User: What is the starting design, and how does it sit on its target, a FAR1 domain-containing protein from an unclassified Claviceps?

Target: MDYSQPISVIEKDYPKLEDARSAIIAHQRLEGFVCVTGGASRNVNGVVSNTTMLCRQSRNYRKSAKKDVYSTSSYKSNCPFRARILLNRHDGSFNLKVSQPSHNHDRIETPASSSTFRSRSQKQFGPDKLLSLVETKSQLTWLSARQIAEQIQAENPELMINRRDVVHLQQKLRLRSAANAQSCAEPLQMW

Starting binder: NMEELIEEQAERAMAALMADAEDLMEEYREDPDMSEEEFMEELMTLVPIRMDQFLAAVKQILENQ

This is the structural model for those sequences.
Amino acid sequence: MDYSQPISVIEKDYPKLEDARSAIIAHQRLEGFVCVTGGASRNVNGVVSNTTMLCRQSRNYRKSAKKDVYSTSSYKSNCPFRARILLNRHDGSFNLKVSQPSHNHDRIETPASSSTFRSRSQKQFGPDKLLSLVETKSQLTWLSARQIAEQIQAENPELMINRRDVVHLQQKLRLRSAANAQSCAEPLQMW
Amino acid sequence: NMEELIEEQAERAMAALMADAEDLMEEYREDPDMSEEEFMEELMTLVPIRMDQFLAAVKQILENQ
Repeated sequence: MDYSQPISVIEKDYPKLEDARSAIIAHQRLEGFVCVTGGASRNVNGVVSNTTMLCRQSRNYRKSAKKDVYSTSSYKSNCPFRARILLNRHDGSFNLKVSQPSHNHDRIETPASSSTFRSRSQKQFGPDKLLSLVETKSQLTWLSARQIAEQIQAENPELMINRRDVVHLQQKLRLRSAANAQSCAEPLQMW
Repeated sequence: NMEELIEEQAERAMAALMADAEDLMEEYREDPDMSEEEFMEELMTLVPIRMDQFLAAVKQILENQ
């Protein structure tokens, strides 16, 4: 069982910008919050030197899109959460510091633990077996991805799978077919 | 006859794409954290999936001559 660690554990130096970004995003996700990049600036060498990390609900500029009855009351356009990632020019590392750790809204009820549980159920079912099952269901004419997920879950009650998982697997199958076609063609510099 | 079979598959492919798109639109409407960019990216993923299924169905029709 994972639970959030104190912010001080992740307020350190990282070898790459993406490492620091991933650390604060993962930490906030375990607490039930979505952290996004709010902005970045570059130094004279074109290297990103200052990155601001914000809560998704910190943005003031959802100006026109709030007419949907289902979602309009849940926006917090002034969430104060803020972190920064600063390049250390002496060693090239990136320092993460959370300047405002507080959120002014409720956390998301389904944190990363439910995503992990779903992923574990799929690993236990067998990733290749699941891919084959999605392939077979996709060939049974013209079911939506949601219908495919519902059928698979009904047939395998302990498996946790949703529409997005099915679409991801369908895309994986599609890319596998493209790779097979590419391997049969003349050698090309693909990368 | 062959044209009718192909047209039927095109209609089924479009209906399936619309069903997938409708489900994605409902998720977008209900999820305040999904950006318009994320929605469009997922929507654009659906199109090639259904096009490949349509082309596979057409290929099968042509092979059954």

Model: It is a 65-residue minibinder that lays two helices against the target. All structures and changes in binding here are predictions, not measurements. Residues I number above 100 are the target's; the others are the binder's.

Gln9, Arg12, Ala13, Ala16 and Gln53 surround the target's Trp142, in a loop. Asp20 and Arg50 hydrogen-bond to the backbone of Ala145 and Leu143. Asp23, Glu27 and Glu42 form salt bridges with the target's arginines, while the second helix runs along Val167, Gln170, Gln171 and Arg174. Each candidate is built on the reference, the best design so far, and compared with it.

User: What happens with Leu24Ile and Ile49Ala? Leu24 rests against Arg163, and Ile49 against Gln170 and Gln171.

Model: Predicted binding is much weaker, and no reliable pose emerges. Alanine probably leaves a gap where isoleucine covered the glutamines, though the reshaped side chain at 24 may contribute.

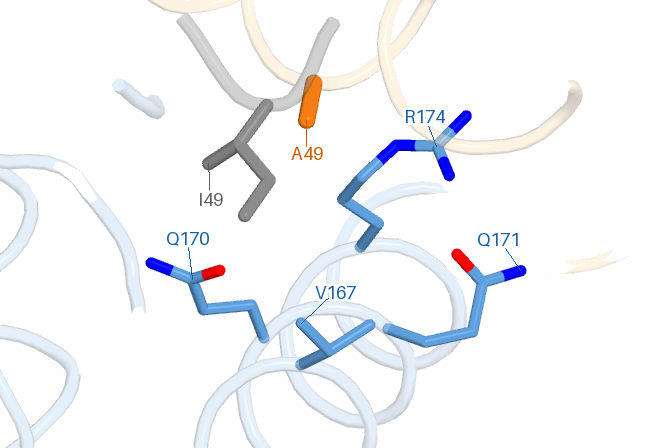
Ile49Ala near Gln170 and Gln171, with the old side chain gray, the new one orange and target residues blue. Throughout, dashed lines are the polar contacts of just the one model drawn; the text follows the consensus of the predictions, so the two can differ.

User: And Asp23Glu with Gln53Glu? Asp23 forms a salt bridge with Arg146, and Gln53 lies against Trp142.

Model: The pair is predicted to be very harmful, leaving the binder's placement uncertain. A longer acid may fit Arg146 poorly, or a new charge may be costly beside the tryptophan ring.

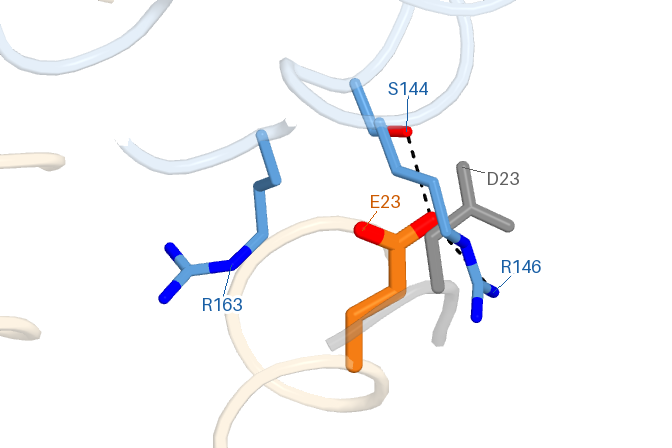
Asp23Glu with the target's Ser144, Arg146 and Arg163.

User: Arg12 touches Trp142, while Asp20 touches Ser144 and bonds to Ala145. What about Arg12Phe and Asp20Glu?

Model: This candidate comes out far behind in the prediction. The pose shifts, yet both new residues keep the old partners, so the contacts do not explain the loss.

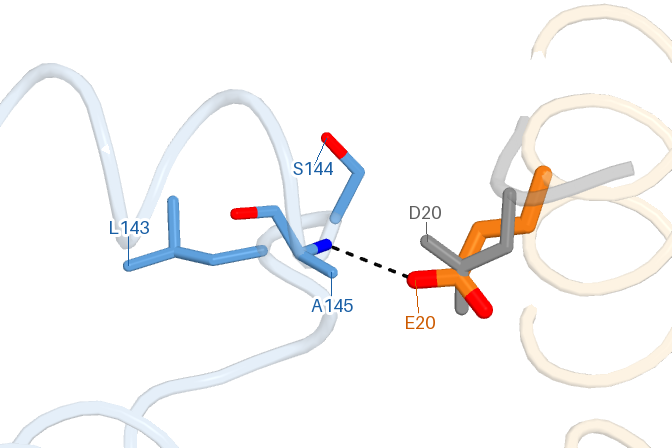
Asp20Glu beside the target's Leu143, Ser144 and Ala145.

User: How do Glu42Arg and Pro48Ala fare? Glu42 pairs with Arg163 and Arg164, and Pro48 meets Arg174.

Model: Together they are predicted to improve binding, and this becomes the reference. Ala48 still meets Arg174, and Asp23 gains contact with Arg163. Arg42 leans on Arg164, but puts positive charge near both target arginines, which should be unfavorable. Removing a proline from the helix may outweigh that, although neither edit is tested alone.

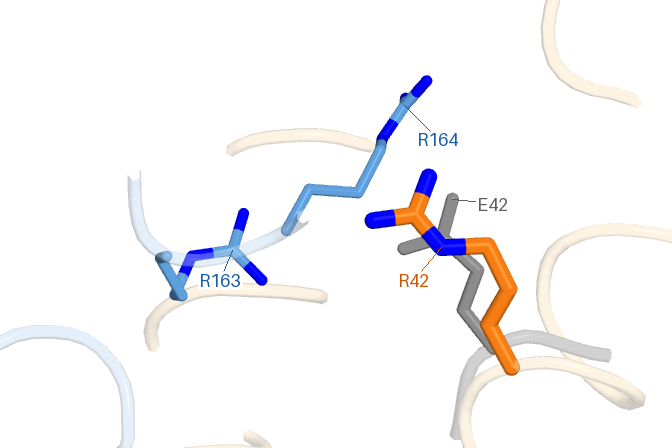
Glu42Arg with the target's Arg163 and Arg164.

User: From there, what about Glu27Ser and Ala48Ile? Glu27 bridges to Arg163 and Arg164, and Ala48 sits against Arg174.

Model: They are predicted to destabilize the complex severely, with no dependable pose. Serine cannot replace the salt bridges, which may matter more with Glu42 gone. Isoleucine could also crowd Arg174.

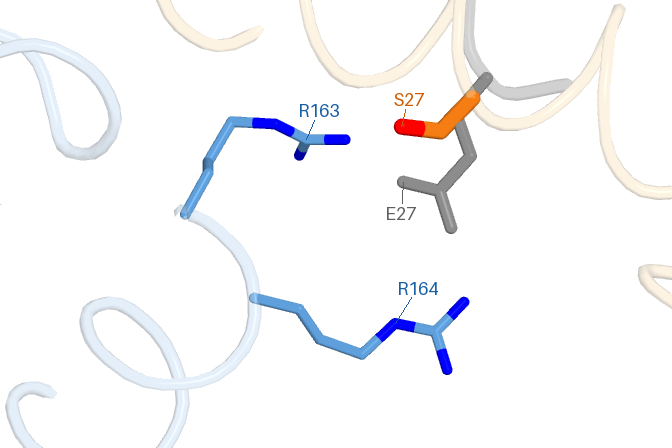
Glu27Ser near Arg163 and Arg164, with the variant laid onto the earlier pose.

User: Suppose we take Asp23Ala and Glu27Lys. Asp23 contacts Arg146 and Arg163, and Glu27 pairs with Arg163 and Arg164.

Model: Predicted binding is far weaker, and the binder finds no convincing position. Both acids vanish and a positive charge faces the arginines, so attraction likely turns into repulsion.

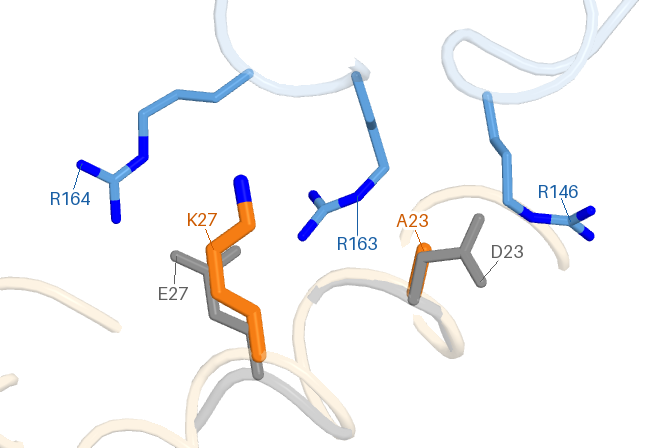
Glu27Lys and Asp23Ala near Arg146, Arg163 and Arg164, superimposed on the earlier pose.

User: What of Ala13Thr, where alanine touches Trp142, together with Glu27Thr at the acid facing Arg163 and Arg164?

Model: The combination is predicted to impair binding greatly, and the pose is unreliable. Losing the charge at 27 is a plausible cause. Threonine also suits helices less well than alanine.

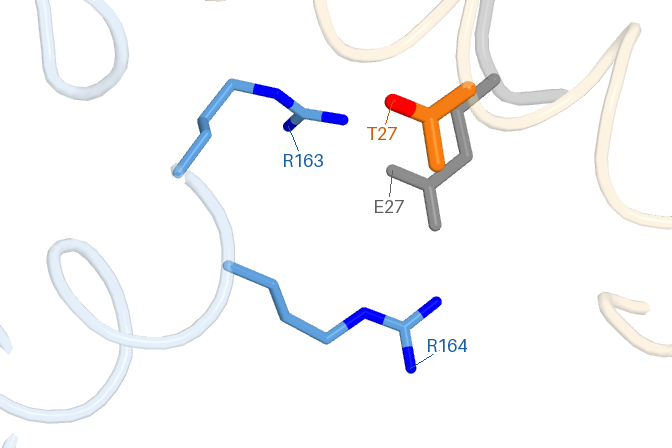
Glu27Thr near Arg163 and Arg164, overlaid on the earlier pose.

User: Ala19 only grazes Ser144, while Asp20 touches it and bonds to Ala145. What do Ala19Gln and Asp20Tyr do?

Model: They come out well behind in the prediction, with no trustworthy placement. A small carboxylate suits a backbone hydrogen bond in close quarters, and tyrosine's ring probably cannot stand in for it.

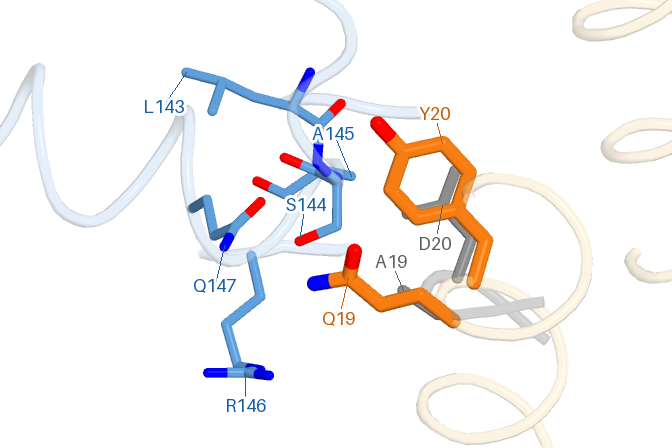
Asp20Tyr and Ala19Gln along the target's Leu143 to Gln147, placed on the earlier pose.

User: How about Arg42Lys and Ile49Leu? Arg42 leans on Arg164, and Ile49 covers Gln170 and Gln171.

Model: Predicted binding is weaker. In a shifted pose, Lys42 has no lasting target contact, and Leu49 trades Gln171 for Arg174. Glu27 settles against Arg164 and Gln53 bonds to the backbone of Ser138 and Thr141, without making up the loss. Isoleucine's branching may fit this spot better.

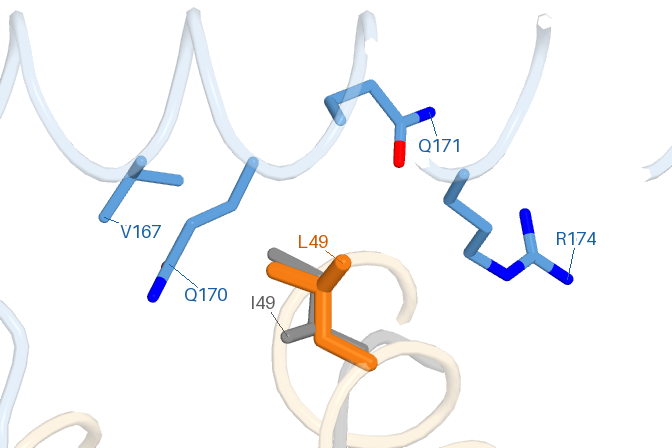
Ile49Leu among the target's Val167, Gln170, Gln171 and Arg174.

User: And Arg12Gly with Leu46Arg? The old residues touch Trp142 and Val167, respectively.

Model: This pair is predicted to be harmful. Gly12 hardly reaches Trp142, while Arg46 keeps Val167 and hydrogen-bonds to Gln170. However, the pose moves, Thr45 loses Gln171 and Ala48 loses Arg174. The long, charged side chain may be dislodging the second helix.

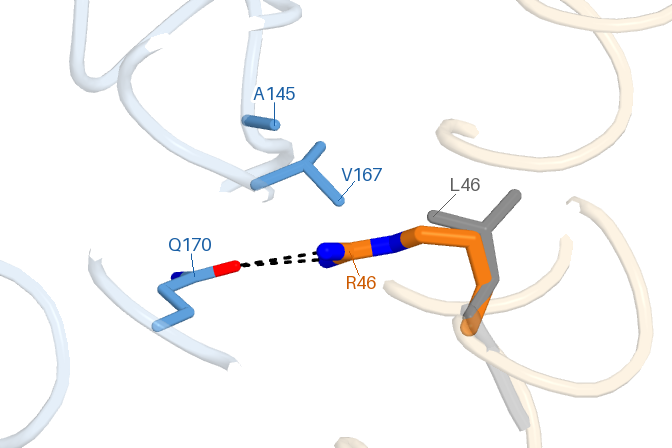
Leu46Arg near Ala145, Val167 and Gln170, with the old binder laid onto the new pose.

User: What follows from Leu46Thr and Gln53Arg, replacing residues that lie on Val167 and Trp142?

Model: The candidate is predicted to destabilize the complex. Thr46 makes no consistent target contact, and Arg53 just brushes Ser138. As the binder shifts, Arg50 gains a bond to the Thr141 backbone, but Gln9, Ala13 and Ala16 all lose Trp142. Uncovering that ring is a likely cost.

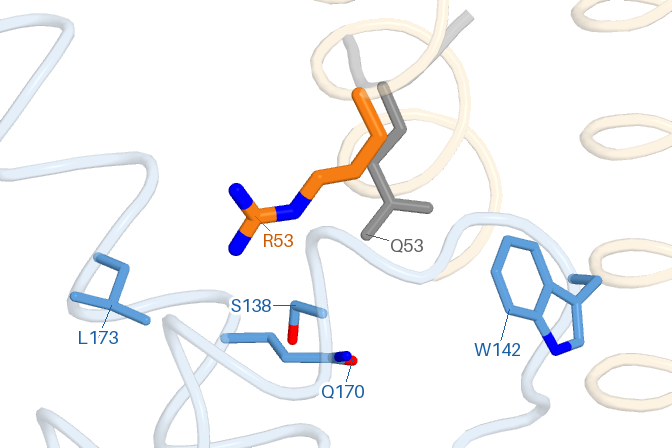
Gln53Arg with the target's Ser138, Trp142, Gln170 and Leu173.

User: Asp20 bonds to Ala145, and Glu27 to Arg163 and Arg164. What if they become amides, with Asp20Asn and Glu27Gln?

Model: Predicted binding is much weaker, with no credible pose. The shapes hardly change, which suggests that the negative charge itself matters at one or both positions.

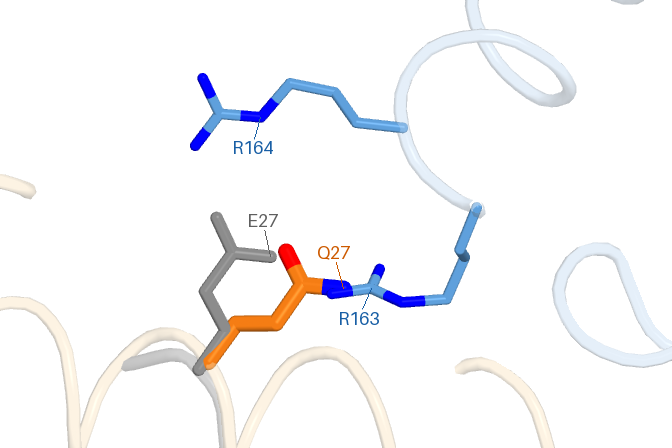
Glu27Gln near Arg163 and Arg164, superimposed on the earlier pose.

User: What about Ala19Pro and Asp23Asn? Ala19 skims Ser144, and Asp23 contacts Arg146 and Arg163.

Model: They are predicted to be very harmful, and the placement is again uncertain. Proline can disrupt the first helix, and asparagine cannot form the Arg146 salt bridge. Either could be responsible.

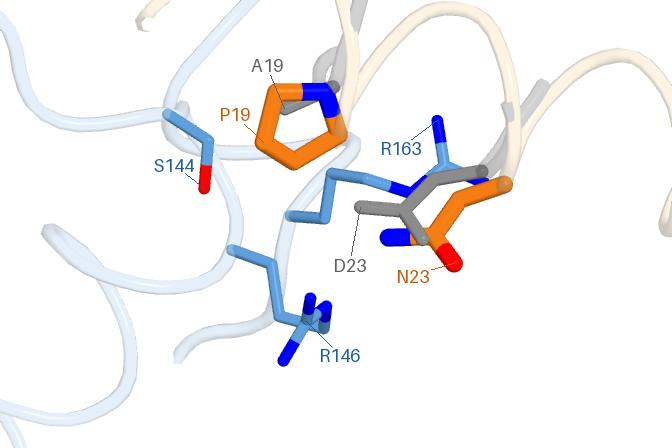
Asp23Asn and Ala19Pro near Ser144, Arg146 and Arg163, overlaid on the earlier pose.

User: Arg12 and Ala13 both touch Trp142. How do Arg12Gly and Ala13Met do?

Model: This candidate comes out ahead in the prediction and becomes the reference. Met13 lies against Trp142, Gly12 only grazes it, and Asp20 loses contact with Ser144. Methionine's flexible, nonpolar chain plausibly covers the ring better than alanine. Gly12 also appears in a weaker candidate, so its own contribution is unclear.

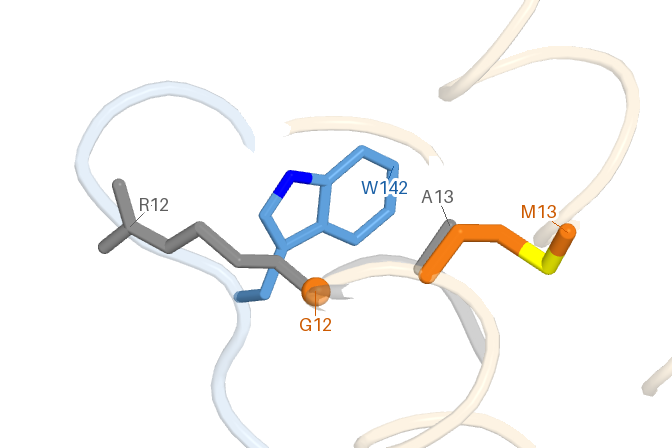
Ala13Met and Arg12Gly beside Trp142, with the old binder laid onto the new pose.

User: On that reference, what do Glu27Arg and Leu46His do? Glu27 pairs with Arg163 and Arg164, and Leu46 touches Val167.

Model: They are predicted to impair binding sharply, leaving no dependable pose. Arg27 probably repels the target's arginines, while histidine is a more polar partner for valine than leucine is.

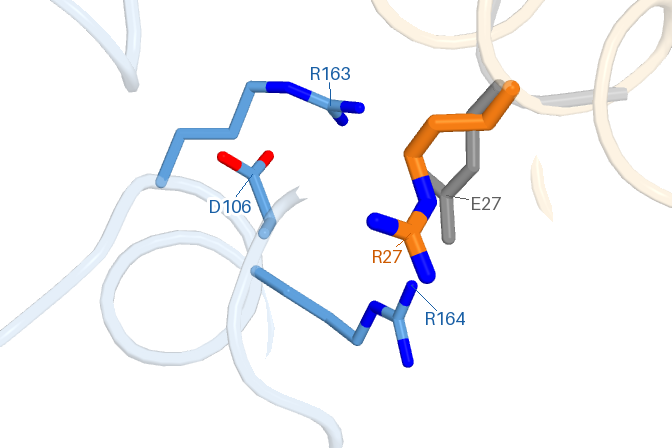
Glu27Arg near Asp106, Arg163 and Arg164, placed on the earlier pose.

User: And Ile49Thr with Glu63Thr? Ile49 covers Gln170 and Gln171, while Glu63 has no regular target contact.

Model: Predicted binding is far weaker. The pose shifts, Thr49 keeps only Gln170, and Asp20 regains Ser144. Thr63 stays clear of the target, so the smaller, more polar residue at 49 is the likelier cause.

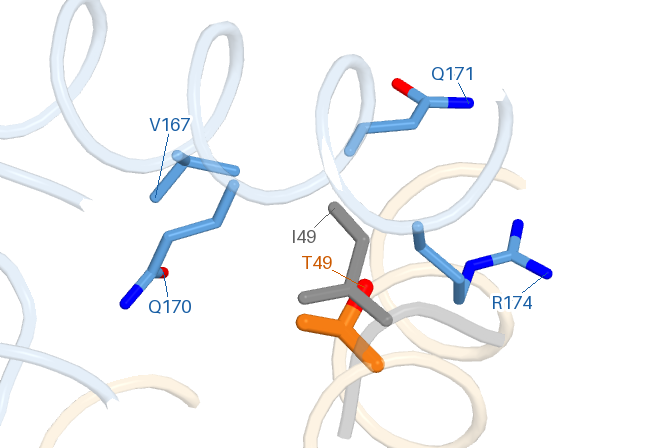
Ile49Thr among the target's Val167, Gln170, Gln171 and Arg174.

User: Which design is best overall, and what does this target want?

Model: The best carries Arg12Gly, Ala13Met, Glu42Arg and Pro48Ala. It comes out far ahead of the start in the prediction, with a confidently modelled interface.

Final binder: NMEELIEEQAEGMMAALMADAEDLMEEYREDPDMSEEEFMERLMTLVAIRMDQFLAAVKQILENQ

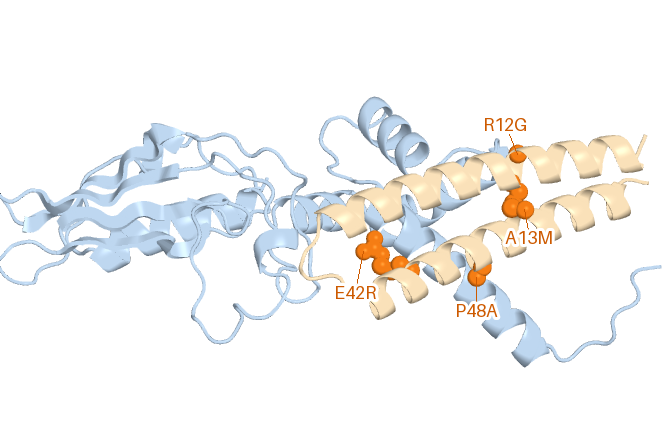
The final complex, with the target pale blue, the binder pale orange and the changed side chains as orange spheres.

The predictions favor keeping Trp142 enclosed, with nonpolar Met13 and Ala16 and neutral Gln9 and Gln53. They favor Asp20 at the Ala145 backbone, Asp23 at Arg146, and Glu27 at Arg163 and Arg164. Every candidate changing one of those acids falls far behind, even when the charge is kept.

On the second helix, they favor hydrophobic Leu46 against Val167, Ile49 over Gln170 and Gln171, and a small, helix-friendly Ala48 by Arg174. Position 42 can do without its acid, at least alongside Ala48.

The predictions argue against neutralizing or reversing the first helix's three acids, placing polar side chains at 46 or 49, putting charge at 53, and adding proline within a helix. Because the edits come in pairs, each single-position preference remains an inference.